Shaping an antibody against a DUF503 domain-containing protein

This site posed a problem of mixed chemistry. Hydrophobic side chains on the target's strands lay beside acidic ones and next to proline-containing loops, so a binder had to cover nonpolar surface while accommodating charges and backbone groups that would otherwise face water. The target was a DUF503 domain-containing protein from Chloroflexota, possibly a single domain of it, and the binder was an antibody Fv. Every structure and outcome here was computed, and none rests on a binding measurement.

Target sequence: MIVSVCKLFLILPSRSLKDKRRIVRSLTEKAASRFRISVSEVDSNDVPAAAVIGMSSVSSESRHANSIIDRAIEFIQAERPDIEMMDVERETLTGF

Starting design: VH: QVQLQQPGAELVKPGASVKLSCKASGYIFDWDAFHWVKQRPGRGLEWIGRIILYKGRAAYNEKFKSKATLQVDKPSSTAYMQLSSLTSEDSAVYYCARGSADYYNPFEYWGQGTTLTVSS VL: QAVVTQESALTTSPGETVTLTCRSSTGDLAGRYTVNWVQEKPDHLFTGLIGGTYFQTPGVPARFSGSLIGDKAALTITGGQTEDEAIYFCALTRNMIKVFGGGTKLTVL

The predicted pose of the binder on its target:
């Protein structure tokens, strides 16, 4: 069993936690629905202009699991080009 | 709050390299960035790139990818920009800039700039 | 590579409202770019005014506001002051890349 995971470090055009939660919820729900993956905010919850989004994909093959995460990242950037991606952390887990 | 210290001037010869510094003091946002900006008289501002203090990950303007290399030293809260193969086109004032965590603006705080002169 | 265009110069008077604009050669800004506004005063004194397109940096006077108007970003100074005489730059961000405009010289007579 292969699990591909990532964290996206995002800067948002928002100044309130309410605006941030609206943007983050929209992005996470759309990505989860389109790619059938787990997507959630995992850190920086109390910073209005910053979000850390976690994503995970499960497959029998590393290439497929990683490809789904690559496509989800591309989707997020295409959906909201006004969000700045500051960093991406990736890992592929194989020993399950 | 954030203060950015840069050397005032550097004089270098064509073909050489130079390493410009930007030391931050005050509040540090772990994954915020040092941004580097070039200003030539009458030509406005050009964004060169940025580097994240926390991870040392850089992003560059395509125009500067072969010219500039960004580095950070987290213990000293100092960012560096190395400019290589210097020509007269590299003579400019170079600024570093940073934001803060509360209301993100990547250009909130600026250094006073380093005047680089490339002269034979 | 987007070309970012600003008025080269504008003149206003104390107490008047003035709007500076910023546009991209690639079209509309909404949902596509984040806009920052920066003020340059004499002796290379740079200050960030607006981040996230709309949001004043703490300590920035309330007379400065950021918005989108049509296909342009706008910096509006409501009731301009003589100390607002400066050069104003916008910067547009898309896909982690930032591009500055040429700057607008604001004269306050």
């Amino acid at each position: 069993m292969i699990v591909s995971v990532c964290k996206l470090f995002l800067i948002l055009p928002s100044r309130s936690l309410k605006d941030k939660r609206r943007i983050v919820r929209s992005l996470t729900e759309k990505a989860a629905s389109r790619f059938r993956i787990s997507v959630s905010e995992v850190d920086s919850n109390d910073v209005p202009a910053a979000a850390v989004i976690g994503m995970s994909s499960v497959s029998s093959e590393s290439r497929h699991a990683n490809s789904i995460i690559d496509r989800a990242i591309e989707f997020i950037q295409a959906e909201r080009p006004d969000i700045e991606m500051m960093d991406v952390e990736r890992e592929t887990l194989t020993g399950f | 709050q954030v203060q950015l210290q840069q050397p005032g001037a550097e004089l270098v010869k064509p073909g050489a390299s130079v390493k410009l510094s930007c030391k931050a003091s005050g509040y540090i946002f772990d994954w915020d960035a040092f941004h580097w900006v070039k200003q030539r008289p009458g030509r406005g501002l050009e964004w060169i790139g940025r580097i994240i203090l926390y991870k040392g990950r850089a992003a560059y303007n395509e125009k500067f990818k072969s010219k500039a290399t960004l580095q950070v030293d987290k213990p000293s809260s100092t960012a560096y920009m190395q400019l290589s193969s210097l020509t007269s086109e590299d003579s400019a004032v170079y600024y570093c800039a940073r934001g803060s965590a509360d209301y993100y603006n990547p250009f909130e705080y600026w250094g006073q700039g380093t005047t680089l002169t490339v002269s034979s | 590579q987007a070309v970012v265009t600003q008025e080269s110069a504008l003149t206003t008077s104390p107490g008047e409202t003035v709007t500076l604009t910023c546009r991209s050669s690639t079209g509309d800004l909404a949902g596509r770019y984040t806009v920052n506004w920066v003020q340059e005063k004499p002796d290379h004194l740079f200050t960030g005014l607006i981040g996230g397109t709309y949001f004043q940096t703490p300590g920035v006077p309330a007379r400065f506001s950021g918005s989108l108007i049509g296909d342009k970003a706008a910096l509006t100074i409501t009731g301009g002051q003589t100390e607002d005489e400066a050069i104003y730059f916008c910067a547009l961000t898309r896909n982690m890349i930032k591009v500055f405009g040429g700057g607008t010289k604001l004269t306050v007579l």

Numbering runs sequentially along each chain and follows no antibody scheme. Binder residues are marked heavy-chain or light-chain, and all others belong to the target. In the starting model, heavy-chain Trp31 lay against Phe9, Leu10, Ile11, Ala50 and Met86, heavy-chain CDR-H2 faced Met86, Asp87 and Glu89, and the light-chain loops reached Pro13 to Arg15 and Pro81 to Met85. Each step was made on the running best and compared with it.

Step 1 was light-chain T34I in CDR-L1, where the threonine hydrogen-bonded to the backbone of Asp82. The mutation ranked worse and was dropped. The complex could not be modelled with confidence, so the new contacts were unknown. Isoleucine keeps the branching of threonine but adds bulk and lacks the hydroxyl, and either difference may have mattered.

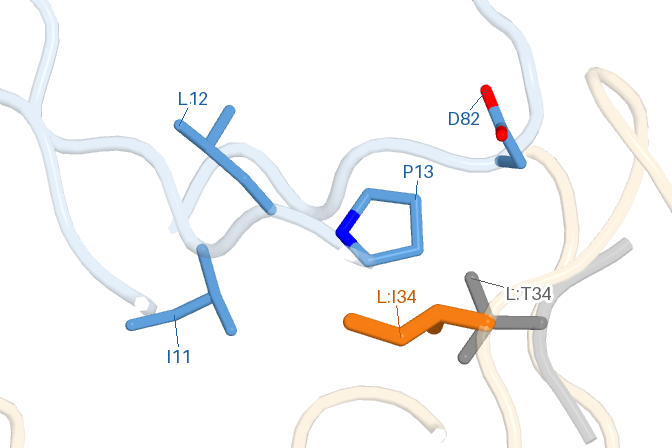
Light-chain T34I near target Ile11, Leu12, Pro13 and Asp82, with the old side chain gray, the new one orange and target residues blue. The close-ups each come from a single predicted structure, whose polar contacts are dashed; the text follows the consensus of the predictions, so the two can differ.

Step 2 combined light-chain R32N, F55E and M96W. Light-chain Arg32 had grazed Pro81 and Asp82, light-chain Phe55 in CDR-L2 had rested on Pro13, Ser14 and Arg15, and light-chain Met96 in CDR-L3 had met Met85. The calculation strongly disfavored the set, and again no reliable arrangement emerged. Replacing a packed ring with a charge or crowding the methionine site could each have been costly, but their effects could not be separated.

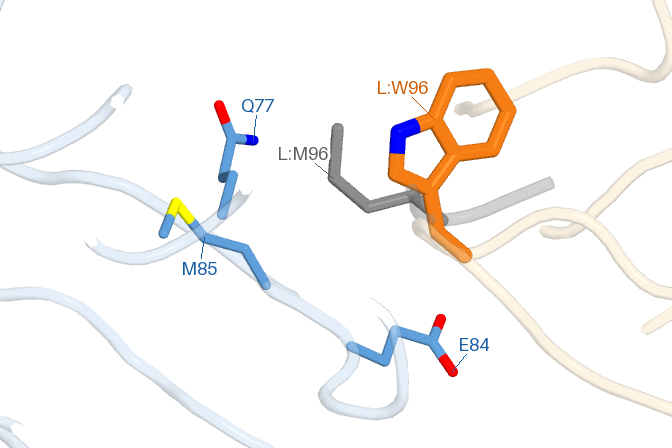
Light-chain M96W with target Gln77, Glu84 and Met85.

Step 3 made heavy-chain R50N in CDR-H2, replacing an arginine that lay against Met86 and hydrogen-bonded to its backbone. The variant ranked about the same, and the starting design stayed. The asparagine only brushed Glu84, but heavy-chain Lys55 gained a salt bridge to Asp87, heavy-chain Tyr104 reached Leu12 and light-chain Thr93 met Glu84. These gains may have offset the loss.

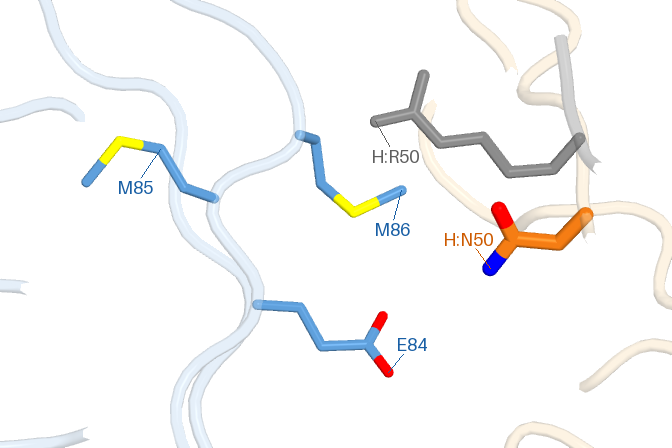
Heavy-chain R50N with target Glu84, Met85 and Met86.

Step 4 paired heavy-chain Y103E in CDR-H3 with light-chain K98S in CDR-L3. The tyrosine had no stable contact with the target, while the lysine formed a salt bridge with Glu84. The pair ranked far worse and gave no trustworthy model of the complex. Removing a positive charge and adding a negative one plausibly suited this acidic site poorly, though neither mutation was tested alone.

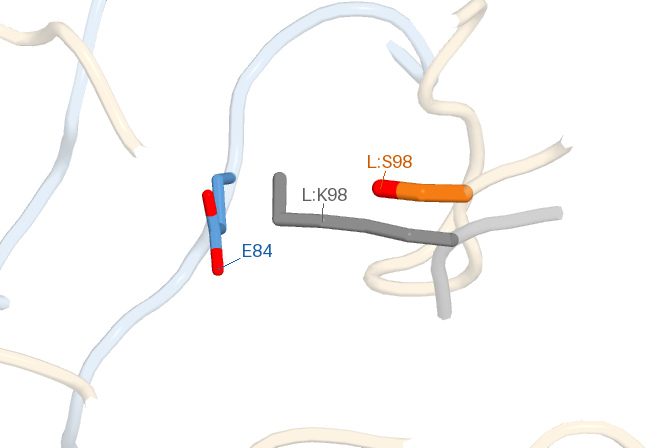
Light-chain K98S with target Glu84.

In step 5, heavy-chain K55I replaced the CDR-H2 lysine that paired with Glu89. The calculation disfavored it. The isoleucine sat against Asp87, and heavy-chain Trp31 lost touch with Leu10. A hydrocarbon side chain cannot balance either carboxylate, which probably explained the result.

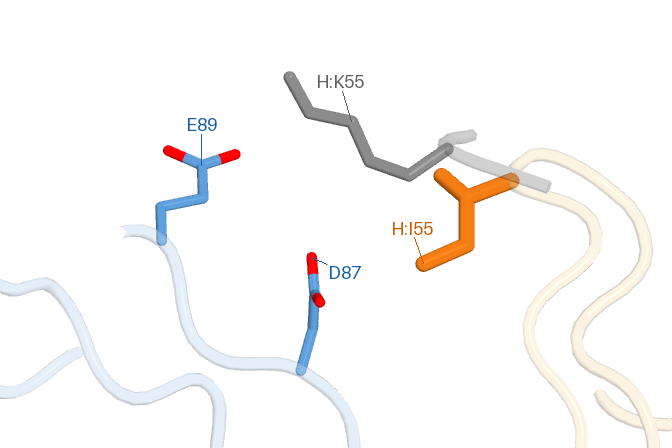
Heavy-chain K55I with target Asp87 and Glu89.

Step 6 brought together heavy-chain I52F and light-chain G31D and Y33G. The CDR-H2 isoleucine had contacted Met86 and Asp87. In CDR-L1, the glycine had skimmed Arg80 to Asp82 and the tyrosine had skimmed Asp82. This design ranked better, and all three mutations entered the running best. The phenylalanine spanned Ile11 and Met86, while both light-chain positions stayed peripheral. Heavy-chain Trp31 traded Leu10 for Val52, heavy-chain Tyr104 reached Leu12, and heavy-chain Ala101 formed a backbone-to-backbone hydrogen bond with Ala49. The bonds from heavy-chain Arg50 to Met86 and light-chain Thr34 to Asp82 disappeared. Better hydrophobic coverage was a reasonable explanation, but the credit belonged to the set.

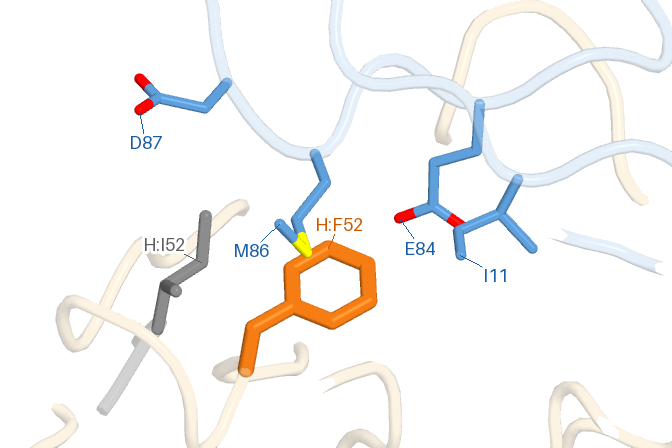
Heavy-chain I52F with target Ile11, Glu84, Met86 and Asp87.

Step 7 tried heavy-chain K55R, at a lysine that now bridged both Asp87 and Glu89. The mutation was favored by the calculation and carried forward. The arginine kept the salt bridge to Asp87 and also lay against that residue and Phe9. Its flat guanidinium group can serve an acid and an aromatic ring at once. With step 5, this suggested that the position needed positive charge and benefited from added packing.

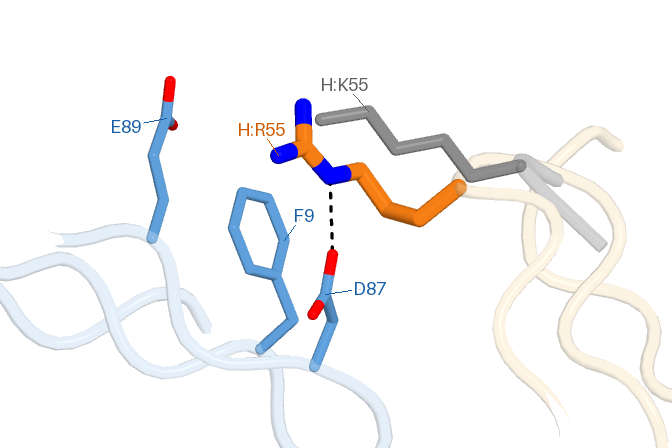
Heavy-chain K55R with target Phe9, Asp87 and Glu89.

Step 8 combined heavy-chain Y103F and light-chain D31Y, whose old side chains had only grazed Ala49 and Pro81, respectively. The result ranked worse. The binder shifted, bringing the phenylalanine onto Arg15 and the tyrosine just within reach of Ala78. Light-chain Thr34 and Phe55 left Pro13 for Pro81 and Asp82, respectively, and heavy-chain Tyr104 lost Leu12. The new contacts apparently did not repay the looser hold on the Pro13 loop.

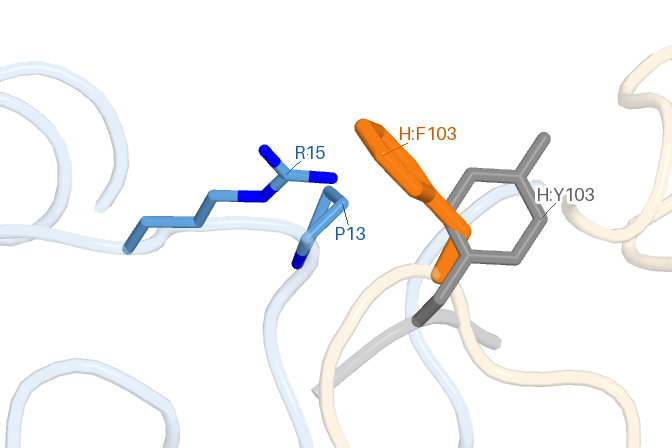
Heavy-chain Y103F with target Pro13 and Arg15, the old binder laid onto the new pose.

Step 9 was heavy-chain Y104W, at the CDR-H3 tyrosine covering Ile11, Leu12 and Pro13. It was strongly disfavored. Tryptophan kept those contacts and even added a hydrogen bond to the Leu12 backbone. However, light-chain Thr34 lost Pro13, and light-chain Phe55 lost Pro13 and Ser14. The larger ring may have secured its own place at its neighbors' expense.

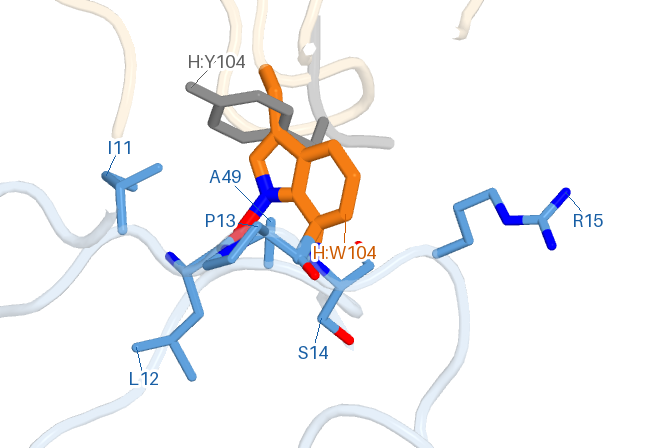
Heavy-chain Y104W with target Ile11 to Arg15 and Ala49.

Step 10 joined heavy-chain F52K to light-chain G52L in CDR-L2. In the running best, the phenylalanine contacted Phe9, Met86 and Asp87, and the glycine lay at the edge of Pro13. The pair ranked far worse. In a shifted complex, the leucine met Ile11, and the lysine kept Met86 and formed a salt bridge with Asp87. Heavy-chain Arg55 lost Asp87, and heavy-chain Tyr104 lost Leu12. The lysine seemed merely to take over an existing charge partner, though the leucine's bulk could also have displaced the binder.

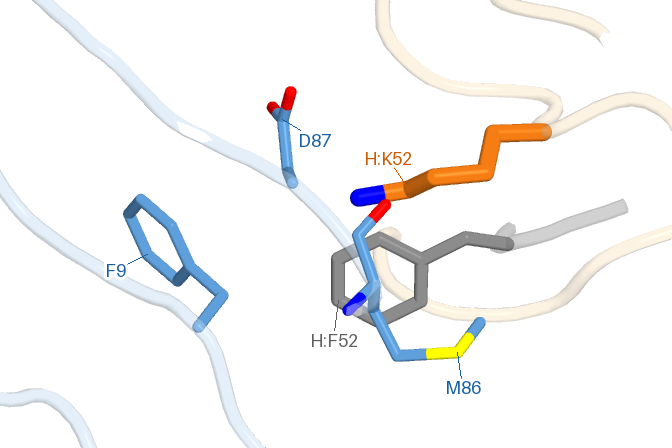
Heavy-chain F52K with target Phe9, Met86 and Asp87.

Step 11 introduced heavy-chain A33S in CDR-H1 and G56L in CDR-H2. The alanine had lightly touched Met86, and the glycine had no lasting target contact. The calculation favored the pair, which joined the running best. Neither new side chain engaged the target any further. Instead, heavy-chain Trp31 exchanged Phe9 for Val47, heavy-chain Phe52 exchanged Phe9 and Asp87 for Ile11, and heavy-chain Tyr104 gained Ala49. An indirect effect on loop shape was possible, but the contacts did not establish a cause.

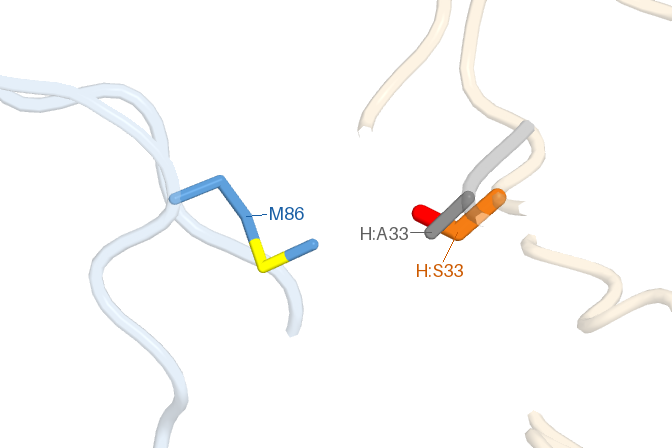
Heavy-chain A33S with target Met86.

Step 12 combined heavy-chain A101V with light-chain T34I and K98S. The alanine had made the backbone bond to Ala49, the threonine now rested on Pro13, and the lysine paired with Glu84. This variant ranked far worse. The binder moved, leaving the valine barely in reach of Ile11 and Ala49, the isoleucine against Asp82, Ile83 and Glu84, and the serine without a steady partner. Light-chain Asn95 gained a hydrogen bond to Gln77, but the aromatic contacts gained in step 11 were lost. Giving up several anchors together probably outweighed the gains.

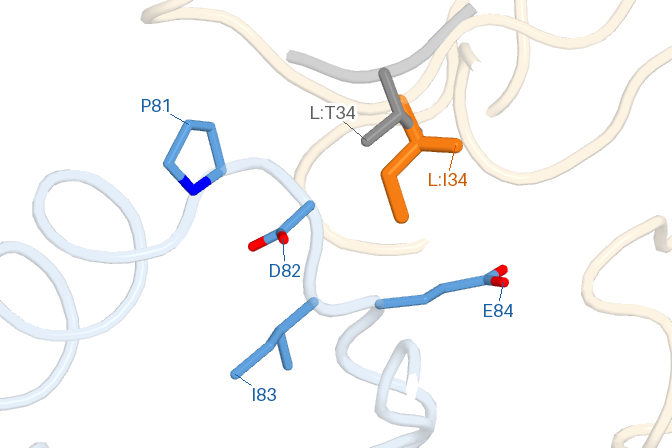
Light-chain T34I with target Pro81 to Glu84, the old binder laid onto the new pose.

Step 13 made heavy-chain Y104H and light-chain G33Y. The tyrosine had covered Ile11 to Pro13 and Ala49, and the glycine had brushed Asp82. The calculation disfavored the combination. Histidine kept those contacts, reached Ser14 and hydrogen-bonded to the Leu12 backbone, while the restored light-chain tyrosine remained marginal. Heavy-chain Ala101 lost its bond to Ala49, and heavy-chain Trp31 and Phe52 lost Val47 and Ile11, respectively. As in step 9, a new bond to Leu12 came with losses nearby, although here either mutation could have been responsible.

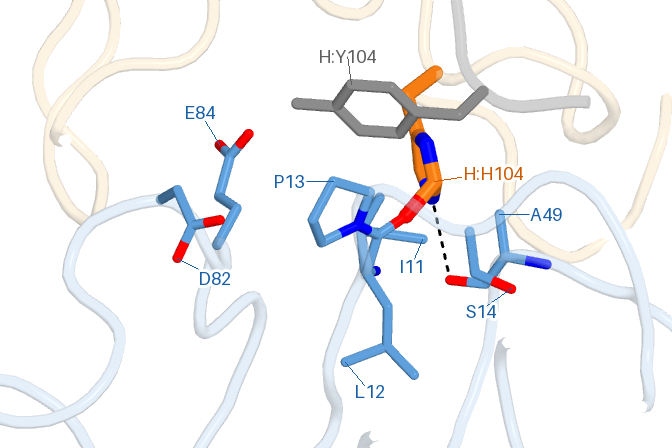
Heavy-chain Y104H with target Ile11 to Ser14, Ala49, Asp82 and Glu84.

Step 14 comprised heavy-chain R50L, F52Y and D102L. The arginine had regained its hydrogen bond to Met86 and lay against it, the phenylalanine spanned Ile11 and Met86, and the CDR-H3 aspartate skimmed Arg15, Val47 and Pro48. The set ranked worse. Tyrosine preserved the ring's contacts and added a hydrogen bond to Glu84, while both leucines made only glancing contact. Since heavy-chain Arg50 had been replaceable in step 3, its loss was not a clear explanation, and the cause remained open.

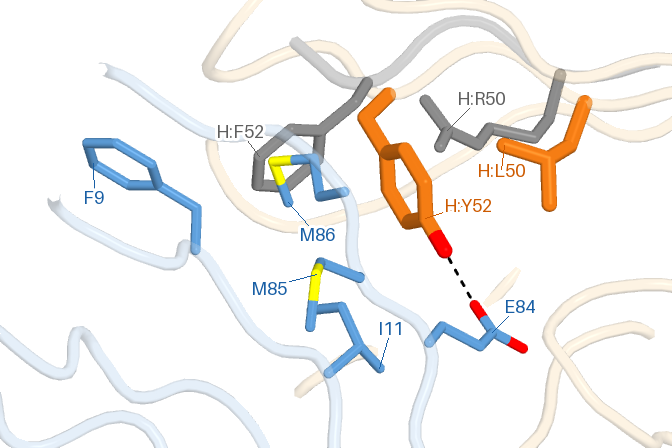
Heavy-chain F52Y and R50L with target Phe9, Ile11 and Glu84 to Met86.

Step 15 applied light-chain T34I alone, with the threonine resting on Pro13. The mutation ranked worse. Isoleucine again lay against Asp82, Ile83 and Glu84. Heavy-chain Trp31 moved from Val47 to Phe9 and Ile11, heavy-chain Phe52 moved from Ile11 to Asp87, and the backbone bond to Ala49 was lost. The threonine had no hydrogen bond to the target in this background, so poor fit of a larger, nonpolar side chain beside acidic residues better accounted for both this step and step 1.

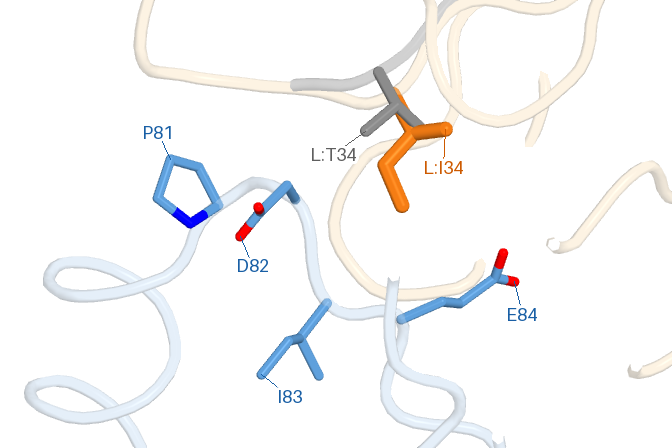
Light-chain T34I beside target Pro81 to Glu84, the old binder laid onto the new pose.

The overall best was the design from step 11, carrying heavy-chain A33S, I52F, K55R and G56L and light-chain G31D and Y33G. It ranked far better than the start, and its interface was predicted with confidence.

Final design: VH: QVQLQQPGAELVKPGASVKLSCKASGYIFDWDSFHWVKQRPGRGLEWIGRIFLYRLRAAYNEKFKSKATLQVDKPSSTAYMQLSSLTSEDSAVYYCARGSADYYNPFEYWGQGTTLTVSS VL: QAVVTQESALTTSPGETVTLTCRSSTGDLADRGTVNWVQEKPDHLFTGLIGGTYFQTPGVPARFSGSLIGDKAALTITGGQTEDEAIYFCALTRNMIKVFGGGTKLTVL

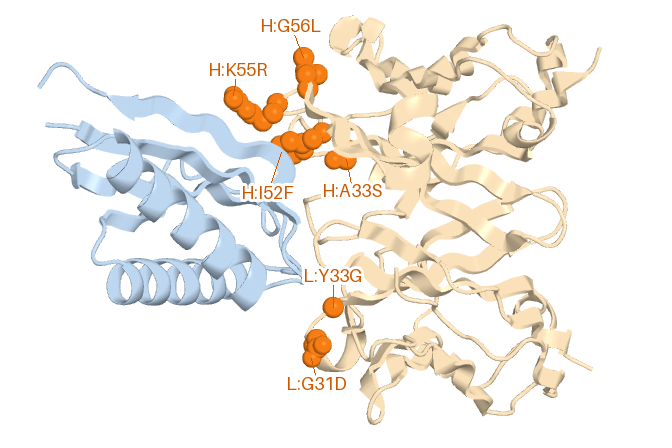
The whole final complex, with the target pale blue, the binder pale orange and side chains that differ from the start as orange spheres.

The predictions favored aromatic cover over the target's hydrophobic surface: heavy-chain Trp31 on Val47, Ala50 and Val52, heavy-chain Phe52 on Ile11 and Met86, and heavy-chain Tyr54 on Phe9. They favored a shared hold on the Pro13 loop by heavy-chain Tyr104, light-chain Phe55 and the small, polar light-chain Thr34. Positive side chains met the acids, with heavy-chain Arg55 at Asp87 and Glu89, heavy-chain Arg57 at Asp87 and light-chain Lys98 at Glu84. Backbone bonds from heavy-chain Ala101 to Ala49, and from light-chain Arg32 and Asn95 around Pro81, completed the modelled interface. The clearest mutations to avoid, each disfavored on its own, were isoleucine at light-chain 34 or heavy-chain 55 and tryptophan at heavy-chain 104. More broadly, the predictions did not reward a new hydrogen bond or salt bridge when neighboring contacts were lost along with it.